# Mutating a helical minibinder against GPN-loop GTPase 2

The target was GPN-loop GTPase 2, possibly a single domain of it, and the binder was a 71-residue helical miniprotein.

Target sequence: MLQQFPANATVENPRYGQLVIGPPGSGKTTYCGEALKFYRELGRQVCVVNLDPANENMAYEPVLNVMELITVEDCMEHLQLGPNGALMHCAEFLAEHLEDWLLPALHKLSRSYNYFLFDCPGQIELYTHHRAMAQVFERLERERYNLVTVNLIDSHYCSEPAKFIATLLMALNTMLRMSLPHVNVLSKADTLRKHETKLHFNVDYYTDVLDLKYLLEKLDDDPTMRKFQKLNEAICTMVEDYALVSFQLLDVFSTHSMLRLRNHIDKANGYIYKAGEEQTVNSLMACAVGAEAEAIRQQNDVQPYVE

Starting binder: MLEEVREYARDIRREYGEAAFRSYLNIVDYLAERRGYDRVRALFGLGPDDPSDEELEELVREFREWRRRLR

Predicted complex (target, then binder):
Amino acid sequence: MLQQFPANATVENPRYGQLVIGPPGSGKTTYCGEALKFYRELGRQVCVVNLDPANENMAYEPVLNVMELITVEDCMEHLQLGPNGALMHCAEFLAEHLEDWLLPALHKLSRSYNYFLFDCPGQIELYTHHRAMAQVFERLERERYNLVTVNLIDSHYCSEPAKFIATLLMALNTMLRMSLPHVNVLSKADTLRKHETKLHFNVDYYTDVLDLKYLLEKLDDDPTMRKFQKLNEAICTMVEDYALVSFQLLDVFSTHSMLRLRNHIDKANGYIYKAGEEQTVNSLMACAVGAEAEAIRQQNDVQPYVE
Amino acid sequence: MLEEVREYARDIRREYGEAAFRSYLNIVDYLAERRGYDRVRALFGLGPDDPSDEELEELVREFREWRRRLR
């Protein structure tokens, strides 16, 4: 039985959101689909809103879809823009139609949902070099949406030095420019563990948070990485200083992994769950991995209800 | 100011691409504008107060000029 909410978020009835971003191949739509199932199982009134105008193979059914308003494909065809120009135009169009399209639709949805997964455009330059998406998110914050950025990064990028450093720089730029709580997530961690690396992965037991400096040391076989090791380490330190979680490993199909990520995300957006969710978490952990997971998770992963 | 920091910026552009380079320049500008030169030193792997703000300001102006030409 779904709880009815007031139409507008208030201090007493706030709304919560995840802004899911990430480059192509990072698992953005898969995360949104699996997160929808996961949070629904926990009893949250969660929905997915697609804000990516180039999202062709969604792993979920969105309750609101920006592609009904504007698509990258249509802009490329009718305005003769390249893919990047078309994407920027779509973001500008969305920002221009905040008041007459996005906000009215969210207003209606807020009667039935209080937790929103926003599947956002993956091109990071939209967030660091243009203001359109920032205007959208700033407006949502003024509407009392408690937002956290979930930045998905394919863990494969951590096996190549050039891609790793570029990823850190882009993540740091995004964190500084967006001024939102920020969780960096290495997706597809199961693939990384299987194929290329034992790089690091003492993380099986606890946090699954990657030590960026340790990974950098493992990649320092490359003479280019070694030459600038001190500068590269400084970038890693700064990412760790500005992110709430520097890099959280995620296997989206692992209940244990999703619960750990949930805890970080809830701390970041201020979501406070009720006692019924705590019981569901204990049941899910018992079914998924037995008593071991139950013991590990009670210390840091579940917070009691507060006033 | 250390020439190593300039060389690093050129290496980022050459080896890691324009988006990474623009991001690095944007980060320098943001920190200098909003957080102060100790944070800029931290980005460059340097300790507090060394080099002086005056030495660092000259390098920051160079990076801001680079950034301006890319817009």

All structures and outcomes here were computed, and none was measured by experiment.

The binder lay across a largely helical, hydrophobic face of the target. Its first helix gathered E4, E7, Y8 and D11 around the target's loop residue F228, while Y16 met target A162 and I165. From the second helix, S23, Y24 and I27 converged on target L169, and D29 formed a salt bridge with target R177. From the third, L43 touched target M238 and R39 paired with target D241.

Each mutant was compared with the parent, the best design up to that point. Mutated positions always belong to the binder.

## E7→T, A19→V, A42→E

Computed binding went down sharply. T7 lost the glutamate's contact with target F228, while V19 made firmer contact with target M170 than alanine had. E42 put a charge where alanine had grazed target A234 and M238, plausibly a poor match for nonpolar surroundings, though the mutations were not separated.

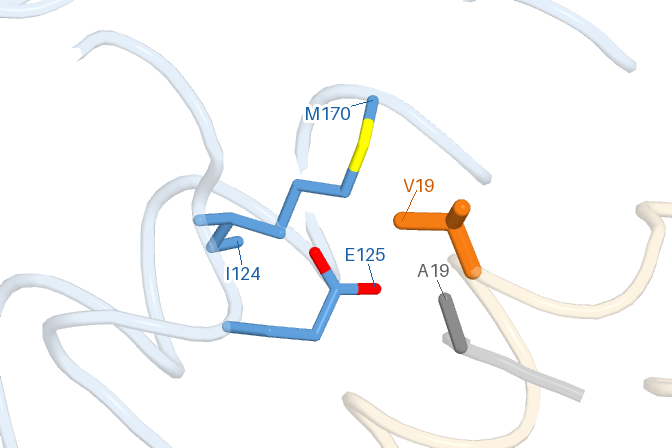
A19→V near target I124, E125 and M170, with the old side chain gray, the new one orange and target residues blue. These views use one predicted model apiece and draw its polar contacts as dashes; the discussion ignores those that don't recur across predictions.

## D11→S, A19→I, G45→I

This mutant was a far poorer predicted binder and could not be placed reliably on the target. D11 had rested against target F228, while A19 and the loop residue G45 had only skimmed the surface. Two branched side chains may have crowded these margins.

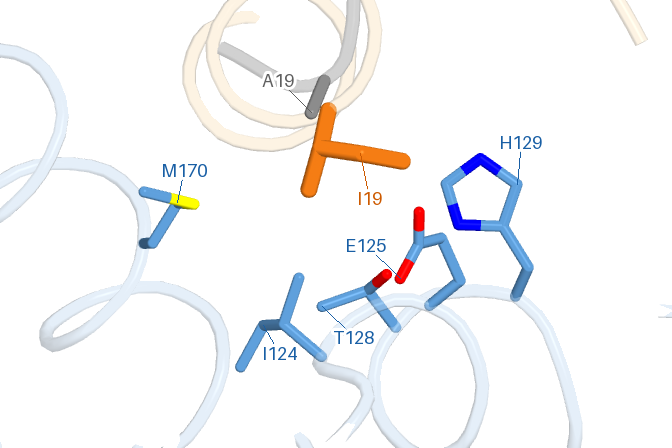
A19→I beside target I124, E125, T128, H129 and M170.

## D29→E, R67→Q

The modelled interface deteriorated markedly. E29 kept the salt bridge to target R177, and Q67 removed a positive charge near that arginine, both seemingly reasonable chemistry. Elsewhere, binder N26 gained a hydrogen bond to the backbone of target T128, but I27 lost contact with target L169. A shift of the second helix may have been responsible.

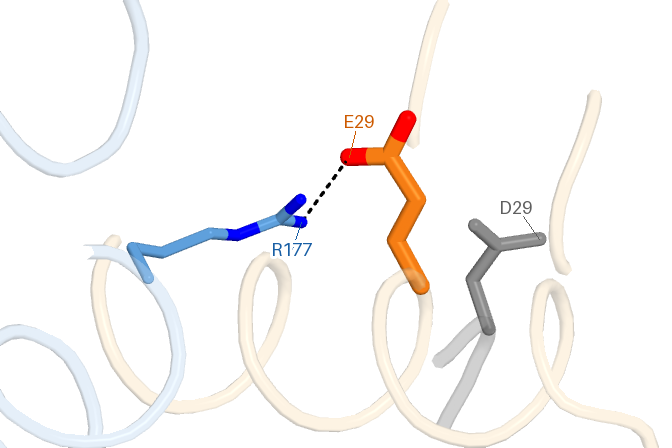
D29→E next to target R177.

## Y8→F, D29→N

The pair brought a large predicted loss, leaving no dependable binding pose. Phenylalanine lacks the hydroxyl with which Y8 could hydrogen-bond to target N232, and asparagine lacks the charge that had paired D29 with target R177. Either omission could have mattered.

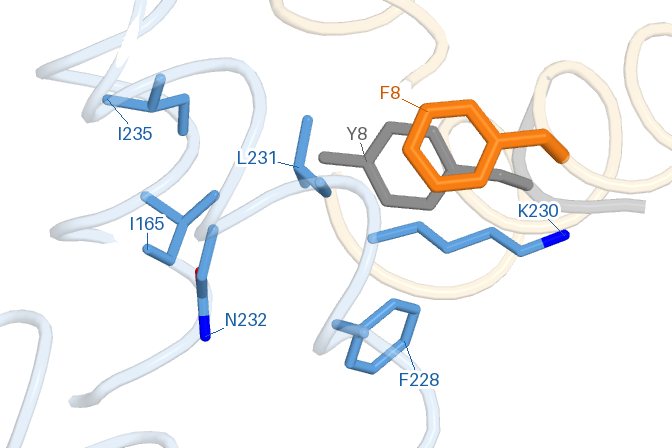
Y8→F among target I165, F228, K230, L231, N232 and I235.

## A19→M, S23→I, R39→S

These mutations were predicted to be very harmful, and the binder's position became uncertain. S23 had nestled against target L169 and M170 while hydrogen-bonding to N173, a role that bulkier, nonpolar isoleucine seems ill suited to. M19 added bulk nearby, and S39 could not reproduce the salt bridge to target D241.

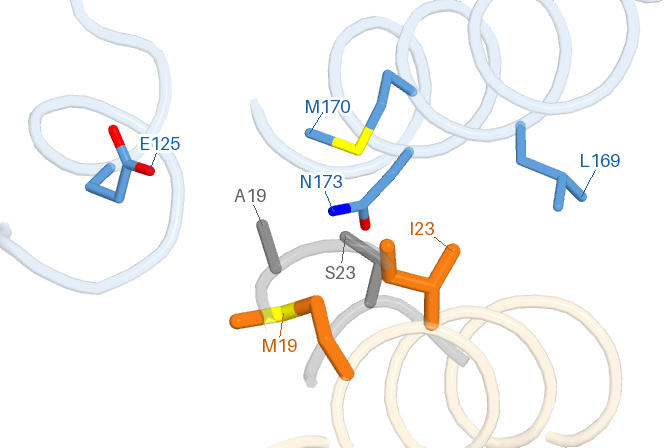
S23→I and A19→M with target E125, L169, M170 and N173.

## E4→Y, Y30→K

Computed binding went up, and this mutant became the parent. Neither new side chain explained the gain directly: Y4 had no consistent target contact, and K30 only brushed target L176, where tyrosine had lain against both L176 and R177. Binder N26 and D29 also lost their bonds to R177, although R67 no longer sat near its like charge.

The new contacts arose elsewhere. Binder Y8 hydrogen-bonded to the backbone of target K227, A20 reached target L169, and L43 met target L231. The binder may have settled more closely onto the hydrophobic face.

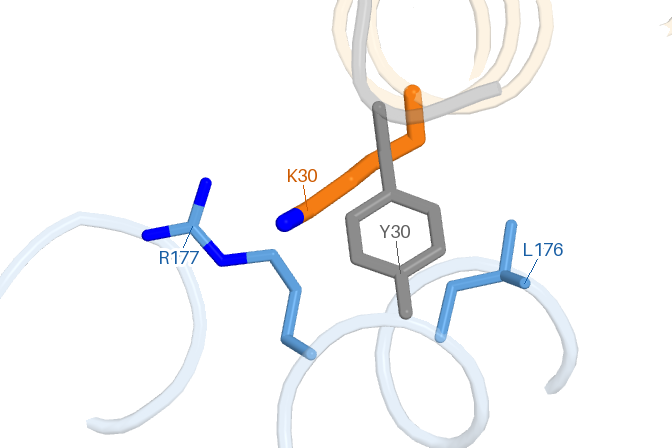
Y30→K beside target L176 and R177.

## S23→V, I27→F

The result was a steep predicted loss, with no trustworthy pose. I27 had fitted among target L169, L172, N173 and L176, where a rigid aromatic ring may be too large. One helical turn away, V23 gave up serine's ability to hydrogen-bond to N173.

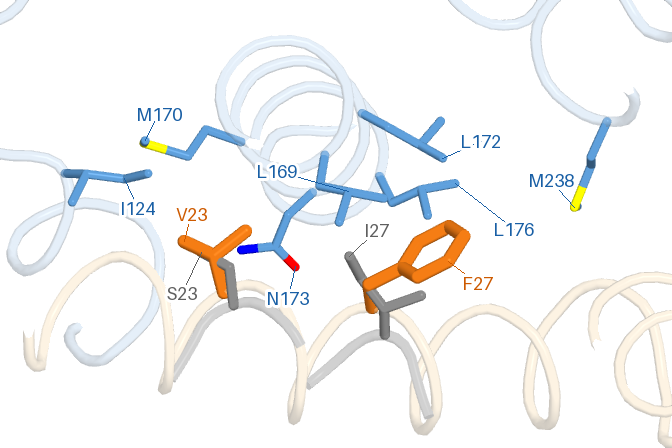
I27→F and S23→V facing target I124, L169, M170, L172, N173, L176 and M238.

## Y16→F, G45→M

Computed binding fell a long way. F16 kept the tyrosine's contacts with target A162, I165, M225 and F228 and added A166 and L231, while M45 leaned on target K230. However, binder L43 lost its hold on L231. The extra contacts did not account for the outcome; the missing hydroxyl or a less flexible loop might have.

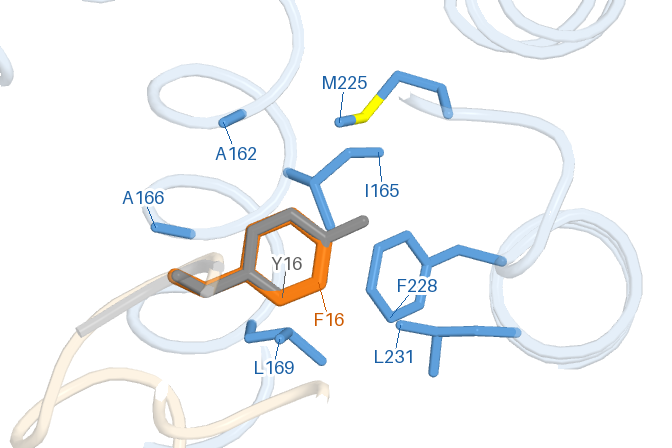
Y16→F surrounded by target A162, I165, A166, L169, M225, F228 and L231.

## I12→V, N26→S, K30→Y

The modelled interface improved, and this mutant was carried forward, still bearing Y4. Where N26 had only grazed the target, S26 hydrogen-bonded to target N173 and R177, also engaging R177 through its backbone. The restored Y30 again lay against target L176 and R177. V12 kept target F228 but let go of L231. Better anchoring around R177 was a likely explanation, though no mutation could be credited alone.

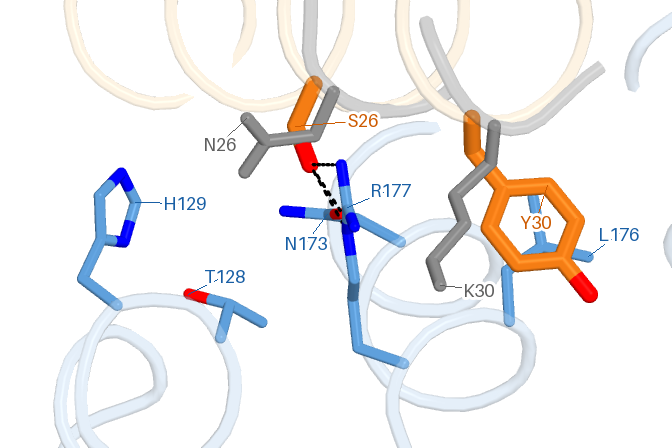
N26→S and K30→Y near target T128, H129, N173, L176 and R177.

## R6→I, A19→E, R39→L

Together these were predicted to be harmless, and the parent was retained. Position 6 stayed away from the target, and E19, like alanine, only skimmed target M170. L39 kept contact with target M238 but lost arginine's salt bridge to D241 and hydrogen bond to Y242, suggesting that those polar links were dispensable.

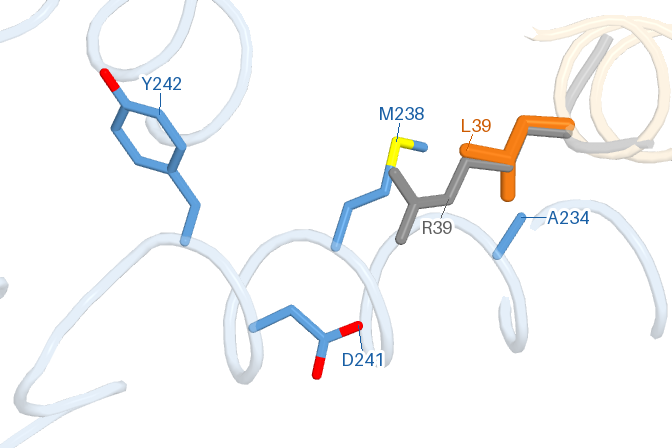
R39→L with target A234, M238, D241 and Y242.

## Y8→F, Y16→R, A42→K

This was a much poorer predicted binder, without a credible pose. In the parent, Y8 hydrogen-bonded to the backbone of target K227 and Y16 to target N232, while both rings touched F228. The mutant removed one hydroxyl and replaced the other tyrosine with a charged chain. It also put a long lysine where A42 approached target L231 closely enough for a backbone hydrogen bond.

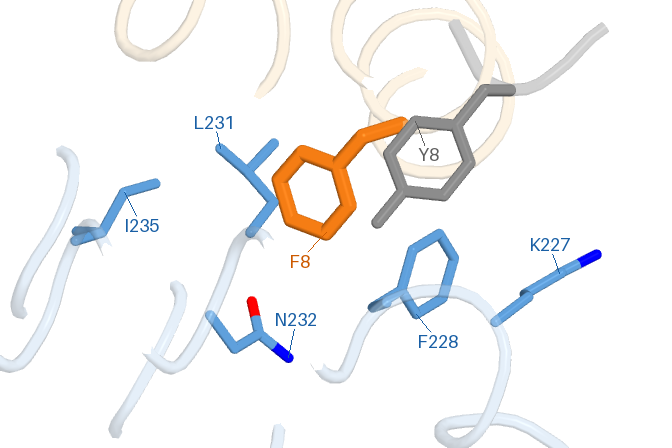
Y8→F among target K227, F228, L231, N232 and I235.

## E15→F, R39→L

Computed binding was essentially unchanged, so the parent stayed. F15 touched target F228 but lost the glutamate's contact with M225, and the added ring brought no evident benefit. L39 again held target M238 alone, reinforcing the inference that a nonpolar contact could suffice there.

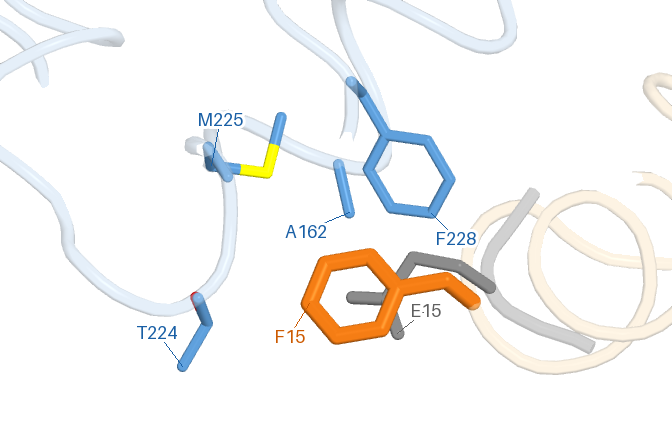
E15→F near target A162, T224, M225 and F228.

## Y30→K, L31→D, A42→E

The modelled interface deteriorated severely, and no pose was convincing. K30 had appeared in an improved mutant earlier, so suspicion fell more on the two acids. D31 replaced a leucine lying against target M238, and E42 sat close to target L231. Burying charge at either site would probably be costly.

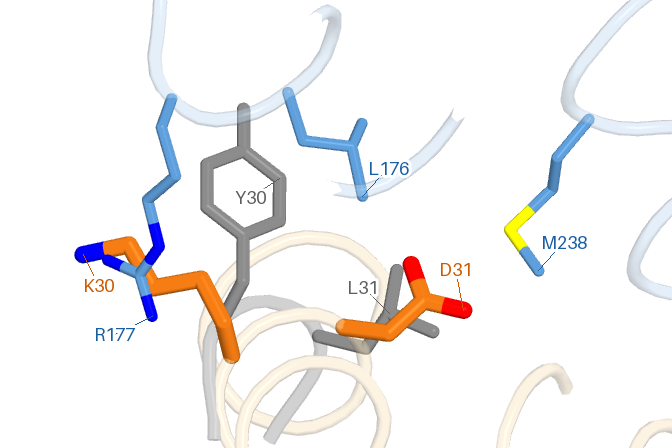
Y30→K and L31→D laid onto the parent's pose, with target L176, R177 and M238.

## S26→A, R39→W, L43→Q

A large predicted loss followed, with the binding mode unresolved. A26 lacked the hydroxyl serine had offered to target N173 and R177, and Q43 put a polar amide where leucine had met target L231. Position 39 had tolerated leucine, but tryptophan may have been too bulky beside target M238.

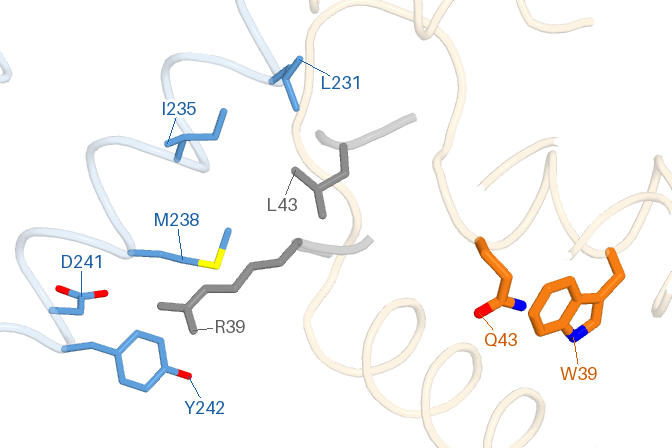
L43→Q and R39→W laid onto the parent's pose, with target L231, I235, M238, D241 and Y242.

## D11→I, I27→K, G45→R

Computed binding dropped steeply, and the binder had no reliable placement. K27 brought a charge to the cluster of target L169, L172 and L176, probably an expensive mismatch. I11 could not keep aspartate's salt bridge to target K227, and R45 added a like charge near target K230.

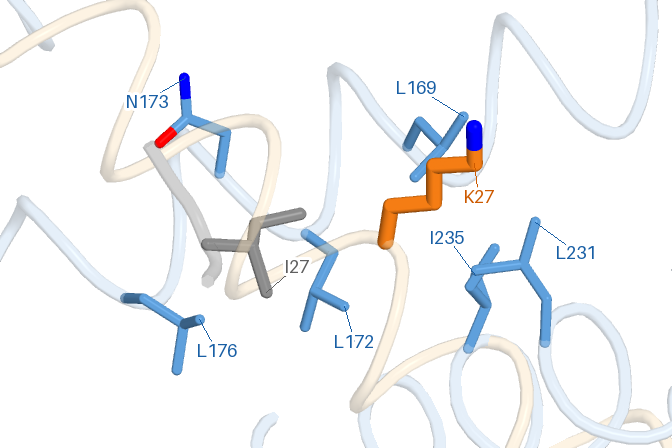
I27→K laid onto the parent's pose, with target L169, L172, N173, L176, L231 and I235.

## S23→N, L43→A, L46→V

The combination was predicted to be highly harmful and gave no settled pose. Asparagine can hydrogen-bond but is larger than serine, so size may matter in the space by target L169, M170 and N173. A43 shortened the side chain that had reached target L231, while L46 had only been in glancing contact with target K230.

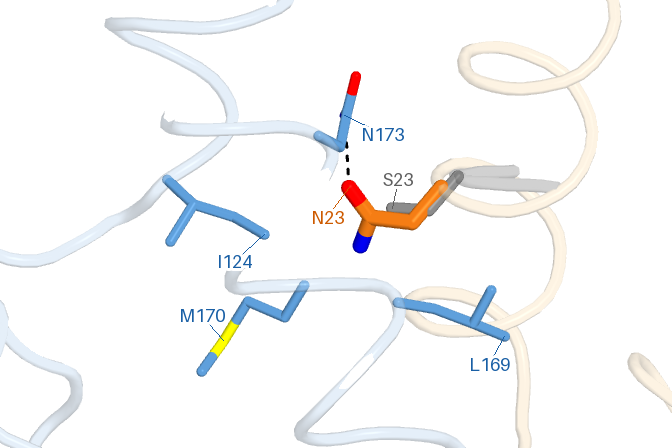
S23→N beside target I124, L169, M170 and N173.

## I27→Q, R39→Y, A42→S

Predicted binding was far weaker, and the pose was again uncertain. Q27 placed a polar group among target L169, L172 and L176, which probably prefer an aliphatic partner. Y39 introduced a ring by target M238, and S42 added a hydroxyl at the close approach to target L231.

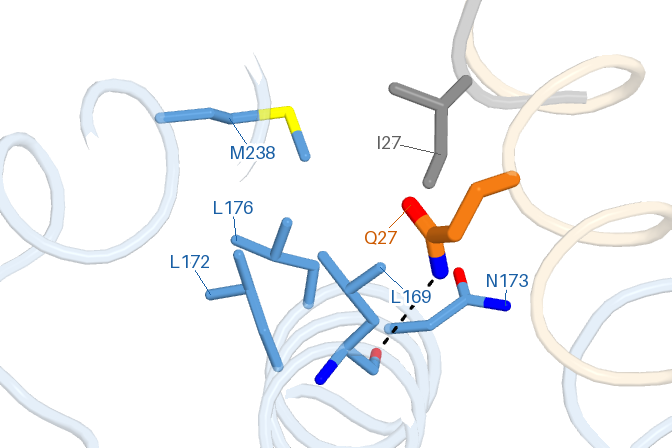
I27→Q facing target L169, L172, N173, L176 and M238.

## The resulting design

The best design was the I12→V, N26→S, K30→Y mutant. It differed from the start by E4→Y, I12→V and N26→S, since position 30 had returned to tyrosine. It was a better predicted binder than the start, with a confidently modelled interface.

Final binder: MLEYVREYARDVRREYGEAAFRSYLSIVDYLAERRGYDRVRALFGLGPDDPSDEELEELVREFREWRRRLR

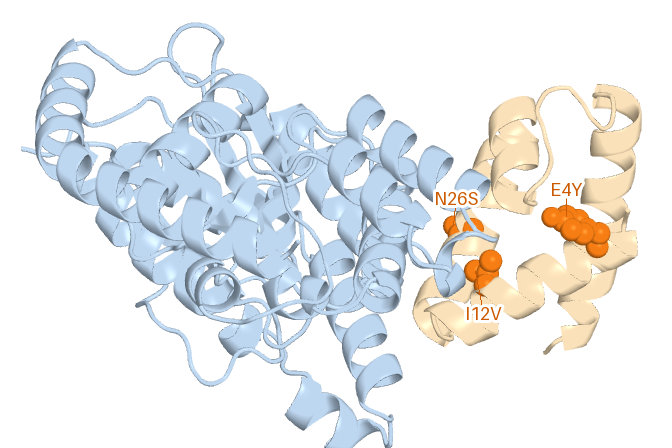
The whole final complex, with the target pale blue, the binder pale orange and side chains that differ from the start as orange spheres.

## What this target wants from a binder

The predictions favored a hydrophobic center edged with hydrogen bonds, although every mutation came with companions, so individual preferences remain inferences. On the second helix, they favored aliphatic I27 against target L169, L172 and L176, and small, polar S23 beside N173. Every mutant altering either did much worse. The best design also had S26 bonded to target N173 and R177, with Y30 alongside, though lysine at 30 was tolerated in one setting.

Around target F228, the predictions favored tyrosines at binder positions 8 and 16, which supplied both rings and hydrogen bonds, with D11 paired to target K227. Leucines at 31 and 43 suited target M238 and L231, and small A42 and G45 appeared to allow a close approach. Positions 6, 15 and 19 accepted some change, and position 39 accepted leucine, but without predicted gain.

The modelled results argued against putting charged or polar groups on the hydrophobic face, adding bulk at tight positions, or assuming that more contacts make a better design.